The surface this binder covers is a compact patch that is partly greasy and partly acidic. A loop rich in aspartate runs through it, flanked by short stretches of helix and strand that offer proline, valine and isoleucine. The target is an HMA domain-containing protein from carrot, *Daucus carota* subsp. *sativus*, and the binder is a nanobody. Every structure and every outcome below was computed, judged from modelled complexes and not measured in a lab, so whether any of these designs really binds is unknown.

Target sequence: MLALYFNFVFTVLISSDSAQKIELKVNMKCQKCRTEVLKAVTKVPGVDHVSANVENEVVTIIGDVDPVLVTSKVRKAGKRAEIIGVGPARREN

Starting nanobody: QVQLQESGGGLVQAGDSLRLSCTTSGSSSSLKTMGWFRQAPGEEREFGASIYLSGFPNYADSVKGRFTISRDNAKNTVYLQMNSLKAEDTAVYYCAARRYSFLLREDDVDYWGQGTQVTVSS

The two are predicted to dock like this:
Amino acid sequence: MLALYFNFVFTVLISSDSAQKIELKVNMKCQKCRTEVLKAVTKVPGVDHVSANVENEVVTIIGDVDPVLVTSKVRKAGKRAEIIGVGPARREN
Amino acid sequence: QVQLQESGGGLVQAGDSLRLSCTTSGSSSSLKTMGWFRQAPGEEREFGASIYLSGFPNYADSVKGRFTISRDNAKNTVYLQMNSLKAEDTAVYYCAARRYSFLLREDDVDYWGQGTQVTVSS
């Protein structure tokens, strides 16, 4: 059945977890600044998810990306950015 | 075809330091991530450290503060400086690499070295 075959292929591909969680401290004080940062990060190849919290000035990035590259992209958008955390997207036991 | 060759393993005493090297030969494309796994007798192979092409390092908790990974892209070589060695660090150390992705997980490694034995006596 086509649906079963399709699900098997998806299950095999999804079982490989190569994604990282990257946390950046970024100077963004308003929603316009937040939007500019999100636009810059989403252009980086390998970004799967990005969220930005203006209250604590933290950008969280999930993906198969180089932390140095994504930080550079935020800085090129005119923001101060520092890496404050990098690790696997899901903790392994 | 990429080949990885480890060197620098051996027998040392607890508290000593040792430096492993892993040199890449073959196809010219830069590898996005290189690193080290280790396998102690009777144990599964475990992640030790990795370094991205950019020089960004990652460490397993068990080696943080004692091991330092570095790379010299001009020499296609990755180094693992192992300080304050313990008997628990005794293992075969395997160089590993990924070409197209960054996170170095055992199941996703593209290229493996043959391994070099590190033995730490008390």

Residues are numbered sequentially along each chain. The nanobody reaches the target with two loops, CDR2 (around positions 52 to 56) and CDR3 (around 98 to 108). In the starting model, the binder's Y52 hydrogen-bonded to the target's Q20 and packed on Q20 and P67. Its S54 hydrogen-bonded to the target's D66 and packed on V68, while F56 lay against P67, I83 and V86. From CDR3, S101 and the backbone of F102 hydrogen-bonded to the target's D64, L103 packed on S18 and Q20, and R105 packed on D17 and paired with the acidic E92. This design was the first running best.

The first mutant carried three mutations: Y to F at position 52, F to Y at position 56 and L to F at position 103. Its predicted grip on the target loosened greatly. Before the change, these residues touched the target's Q20, P67, S18, I83 and V86; afterwards the model gave no placement worth trusting, so no new contacts can be read. The phenylalanine at 52 cannot make the old tyrosine's side-chain hydrogen bond, which may have hurt, but three changes came at once and none can be blamed alone. The starting design stayed the running best.

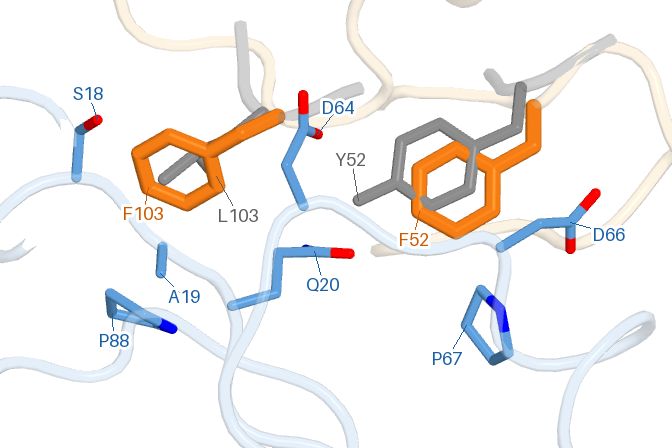
Y to F at position 52 and L to F at position 103, with the old side chains in gray, the new ones in orange and target residues including S18, Q20 and P67 in blue. Only one of the repeated predictions is pictured each time, with dashes for its possible hydrogen bonds; the description keeps to bonds found in a majority of the models.

Next came R to Y at position 98, near the start of CDR3. Scoring of this mutant against the target placed it far below the running best, by prediction. R98 had only grazed the target's S18, and with tyrosine there the model lost its confident fit altogether. So slight a contact does not explain so large a drop. The mutation was dropped.

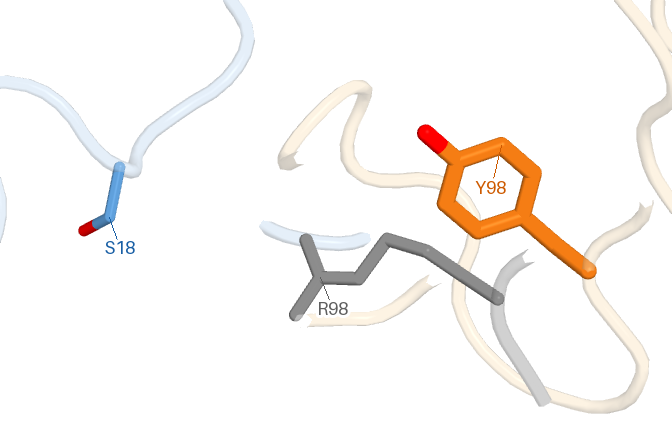
R to Y at position 98, shown beside the target's S18.

L to I at position 103: predicted binding held about steady versus the running best. The leucine had packed on the target's S18 and Q20; the isoleucine packed on A19 and Q20 instead, and the binder's Y52 lost its packing on Q20. The two side chains are alike in size and greasiness, which probably explains why so little changed. The running best kept its leucine.

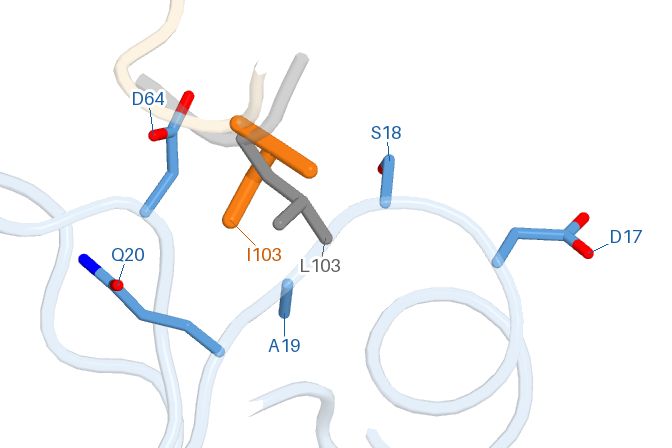
L to I at position 103, among the target's S18, A19 and Q20.

After S to T at position 54, the binder was predicted to hold on to the target far more loosely than the running best did. S54 sits in CDR2, hydrogen-bonded to the target's D66 and packed on V68. Threonine keeps the hydroxyl and adds only a methyl group, yet the modelled complex fell apart. The likely inference is that this spot has little room to spare. Serine stayed.

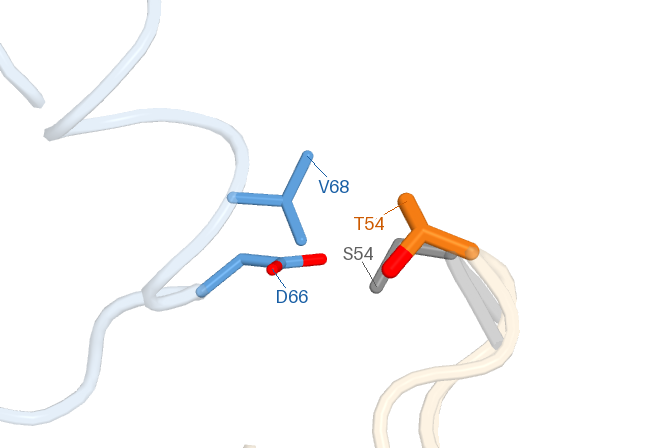
S to T at position 54, laid onto the earlier design's pose beside the target's D66 and V68.

The predicted grip of the D to L mutant at position 108 on the target tightened. This residue lies at the far end of CDR3, at the fringe of the interface, and both the old aspartate and the new leucine only brushed the target's D17. Elsewhere, Y52 lost its packing on Q20, so the contacts do not account for the gain. One plausible reason is charge: the mutation removed a negative side chain from beside a negative target residue. It was carried forward, making this mutant the running best.

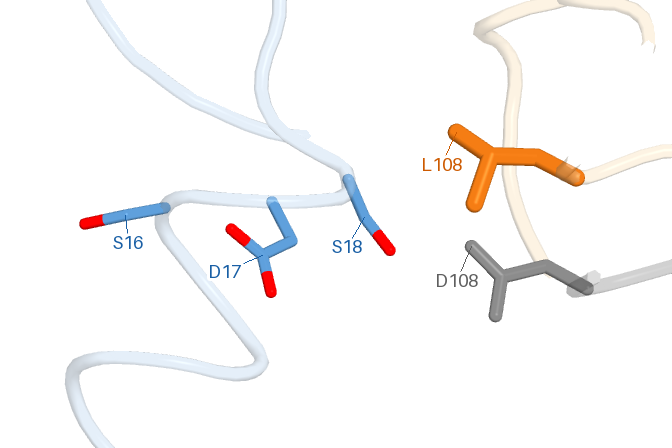
D to L at position 108, near the target's S16, D17 and S18.

Another triple mutant combined Y to R at position 100, S to N at position 101 and L back to D at position 108. Scoring against the target placed it far below the running best in the predictions. Y100 had only skimmed the target's D64, S101 had hydrogen-bonded to that same residue, and L108 had lain near D17. None of these contacts could be traced afterwards, because the model found no dependable pose. Returning an acid to the neighborhood of D17 may have contributed, but the three effects cannot be separated. The running best stood.

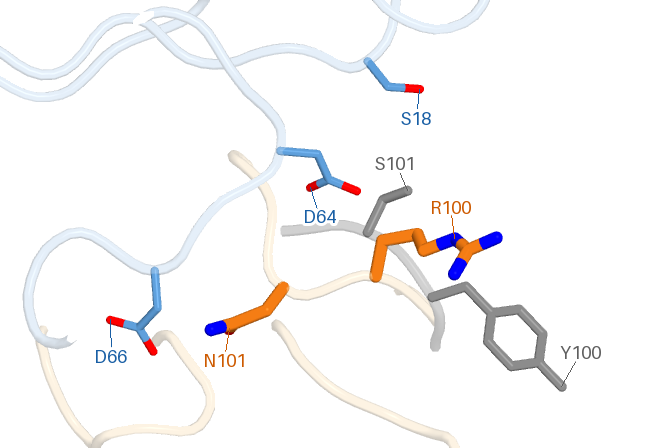
Y to R at position 100 and S to N at position 101, laid onto the earlier design's pose near the target's S18, D64 and D66.

F to N at position 102: predicted binding deteriorated severely versus the running best. F102 sat over the acidic loop, packed on the target's D64, V65 and D66, with its backbone hydrogen-bonded to D64. With asparagine, the predicted arrangement was no longer reliable. A small polar side chain cannot supply the phenylalanine's broad packing surface, which is a reasonable guess at the cause in this version of the binder. The phenylalanine was kept.

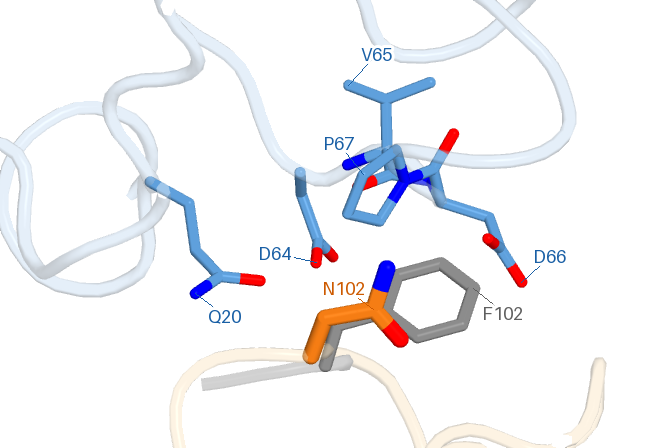
F to N at position 102, laid onto the earlier design's pose above the target's D64, V65 and D66.

After F to R at the same position, 102, the binder was predicted to hold on to the target much more loosely than the running best did. The contacts at stake were the same, with D64, V65 and D66, and again no convincing pose survived. Arginine's positive charge might seem to suit two aspartates, but here it evidently did not make up for the lost aromatic ring. This mutation was also set aside.

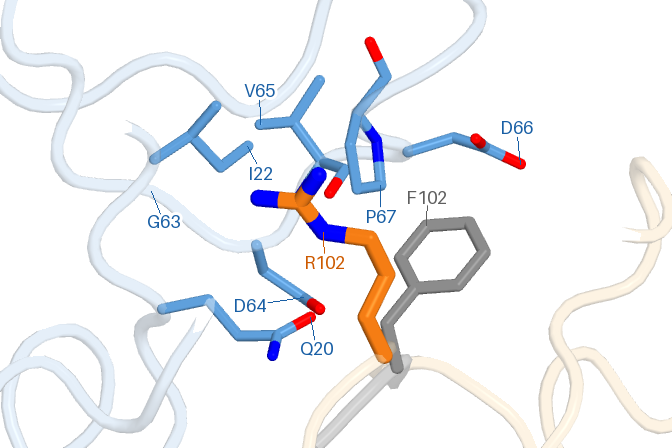
F to R at position 102, laid onto the earlier design's pose near the target's D64, V65 and D66.

The following mutant paired L to R at position 53 with L to I at position 103 and L to D at position 108. Its predicted grip on the target loosened. Position 53 made no steady contact before or after. At 103, packing on the target's S18, Q20 and P88 became packing on S18, A19 and Q20. D108 lost even the faint touch on D17, while Y52 gained packing on D66. Restoring the acid near D17 is a plausible part of the loss, since removing it had helped on its own, but the other two changes cannot be ruled out. Nothing was carried forward.

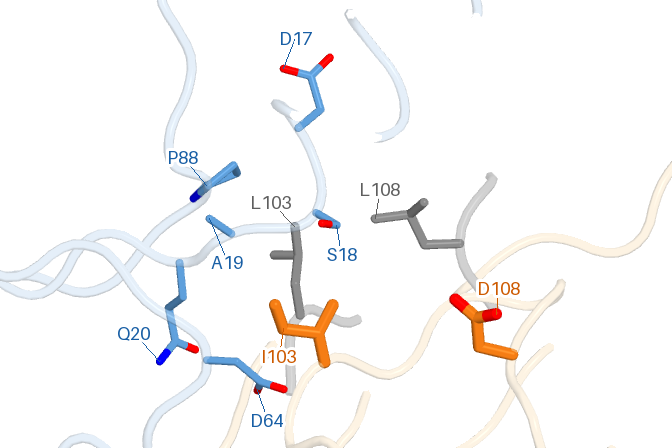
L to I at position 103 and L to D at position 108, with the target's D17, Q20 and P88 among the residues drawn.

Then came Y to V at position 52, in CDR2. Predicted scoring against the target placed it far below the running best. Y52 had hydrogen-bonded to the target's Q20 and packed on P67; with valine, the model could not settle on a binding mode. Valine has neither an aromatic ring nor a side-chain group that can hydrogen-bond, so it probably could not replace either contact. Tyrosine stayed.

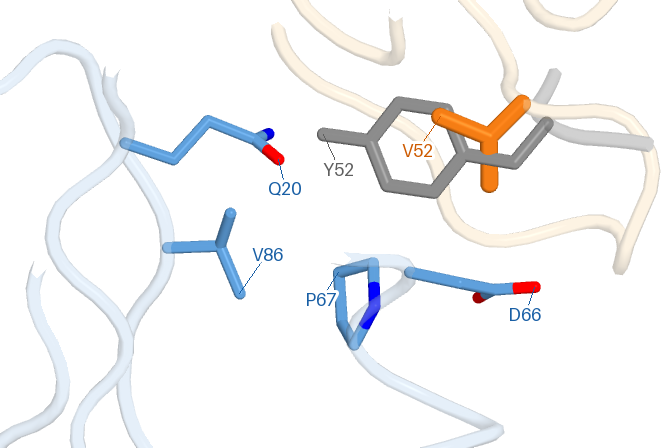
Y to V at position 52, beside the target's Q20, D66 and P67.

L to I at position 53, F to Y at position 56 and Y to R at position 100: predicted binding improved over the running best. R100 packed on the target's D64 and formed a salt bridge with it, where Y100 had only skimmed it. I53 now brushed D66. Y56 kept I83 and V86 but let go of P67 and V68. Around them, Y52 gained packing on Q20 and D66, and the backbone of S54 gained a hydrogen bond to D66. In exchange, S101 and the backbone of F102 lost their hydrogen bonds to D64, and F102 lost its packing on V65. The pairing of opposite charges at 100 is an attractive explanation, but no mutant isolated it. All three mutations were carried forward.

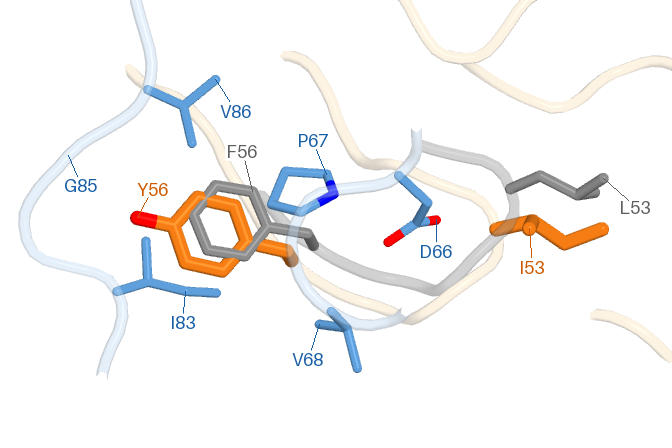
L to I at position 53 and F to Y at position 56, near the target's D66, P67, I83 and V86.

After S to Y at position 54, the binder was predicted to hold on to the target far more loosely than the running best did. In that design, S54 hydrogen-bonded to the target's D66 through both backbone and side chain and packed on V68. With tyrosine, no credible complex emerged. The side chain is much larger, and crowding is the likeliest reason. Serine remained in place.

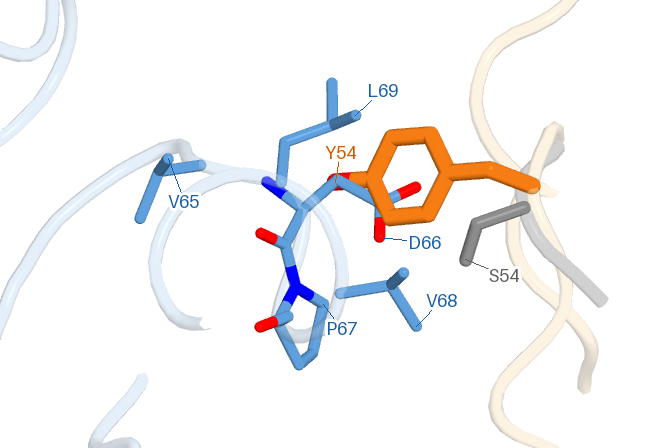
S to Y at position 54, laid onto the earlier design's pose beside the target's D66, P67 and V68.

The predicted grip of the L to N mutant at position 103 on the target loosened. L103 had packed on the target's Q20, G87 and P88, with a backbone hydrogen bond to Q20. N103 kept only a backbone hydrogen bond, now to D64, and the whole pose shifted. Y52 lost its packing on Q20, S54 its backbone hydrogen bond to D66, and Y56 its packing on I83. Swapping a greasy side chain for a polar one probably cost the packing that helped hold this end of CDR3. Leucine was retained.

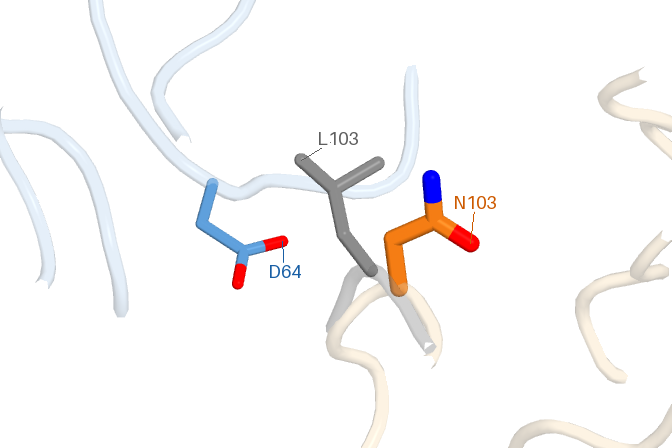
L to N at position 103, with the old binder laid onto the new pose near the target's D64.

A further triple mutant brought S to T at position 54, S to L at position 101 and F to W at position 102. Scoring against the target placed it far below the running best, again by prediction. S54 had gripped D66 and packed on V68. S101 had packed on the target's V65 and D66, with backbone hydrogen bonds to Q20 and to the backbone of V65. F102 had packed on S18, A19, Q20 and D64. The model offered no trustworthy replacement for any of this. All three side chains grew, so crowding is a fair suspicion, though the culprit cannot be singled out. The running best was unchanged.

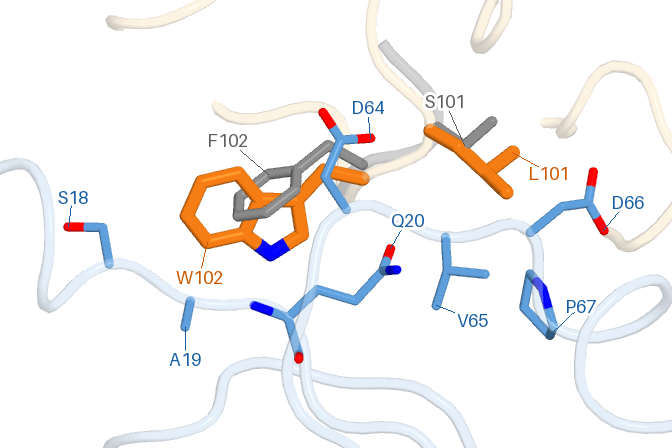
S to L at position 101 and F to W at position 102, laid onto the earlier design's pose near the target's S18, Q20, D64 and V65.

F to N at position 102, now tried in the updated running best: predicted binding improved greatly. F102 had packed on the target's S18, A19, Q20 and D64. N102 kept the packing on Q20 and traded the rest for a hydrogen bond to D64. A polar side chain that can hydrogen-bond to this aspartate is the likely benefit. The same mutation had failed before positions 53, 56 and 100 changed, so its value seems to depend on its surroundings. This mutant became the running best.

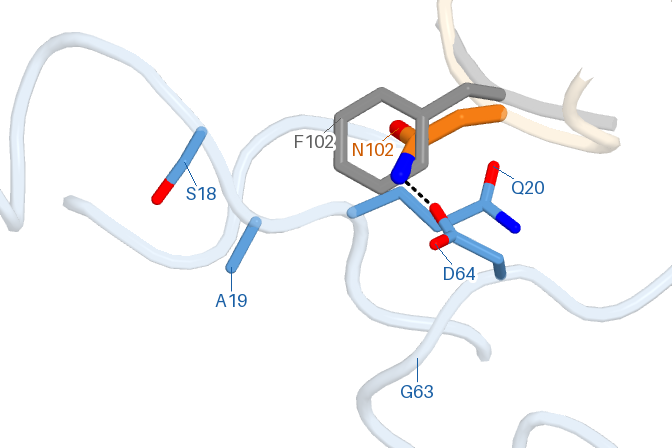
F to N at position 102, near the target's S18, A19, Q20 and D64.

After Y to F at position 56, the binder was predicted to hold on to the target about as tightly as the running best did. Y56 had packed on the target's P67, V68, I83 and V86; F56 kept all but P67. The tyrosine's hydroxyl made no hydrogen bond to the target in the model, so losing it probably cost little. The running best kept its tyrosine.

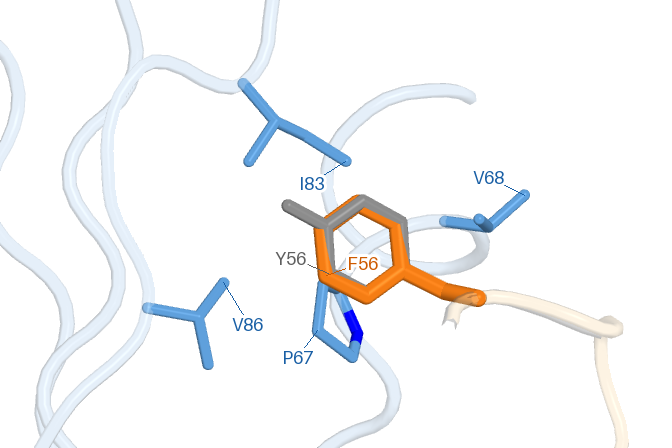
Y to F at position 56, against the target's P67, V68, I83 and V86.

The overall best is therefore the mutant that gained asparagine at 102, which also carries I53, Y56, R100 and L108. It is predicted to bind far better than the starting design, and its modelled interface is confident.

Final nanobody: QVQLQESGGGLVQAGDSLRLSCTTSGSSSSLKTMGWFRQAPGEEREFGASIYISGYPNYADSVKGRFTISRDNAKNTVYLQMNSLKAEDTAVYYCAARRRSNLLREDLVDYWGQGTQVTVSS

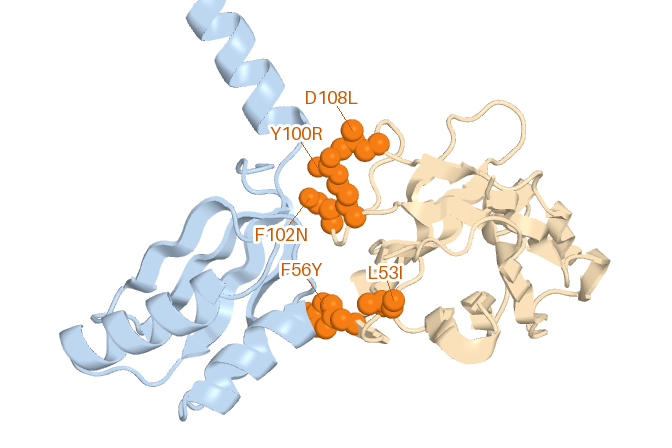
The whole final complex, with the target in pale blue, the binder in pale orange and the side chains that differ from the start as orange spheres.

For this target, the predictions favor a binder that meets the greasy and acidic parts of the patch with different side chains. In CDR2, they favor tyrosine at 52, which reaches the target's Q20, D66 and P67; valine failed alone, and phenylalanine failed only in company. Position 54 wants a small serine against D66 and V68, since even threonine was too much. Position 56 wants an aromatic ring over P67, V68, I83 and V86, with tyrosine and phenylalanine about equal in the final setting.

In CDR3, position 103 favors a greasy side chain such as leucine near Q20, G87 and P88, and asparagine there is best avoided. Arginine at 100 suits the acidic D64, though it helped in one combination and failed in another, so its own share is unproven. Asparagine at 102 also suits D64, but only once the surrounding residues had changed. An acid at 108, close to D17, looks unwise. Arginine at 98 is best left alone, even though its contacts do not show why. R105, never varied, still packs on D17 in the final model and hydrogen-bonds to its backbone, which makes it a sensible residue to keep.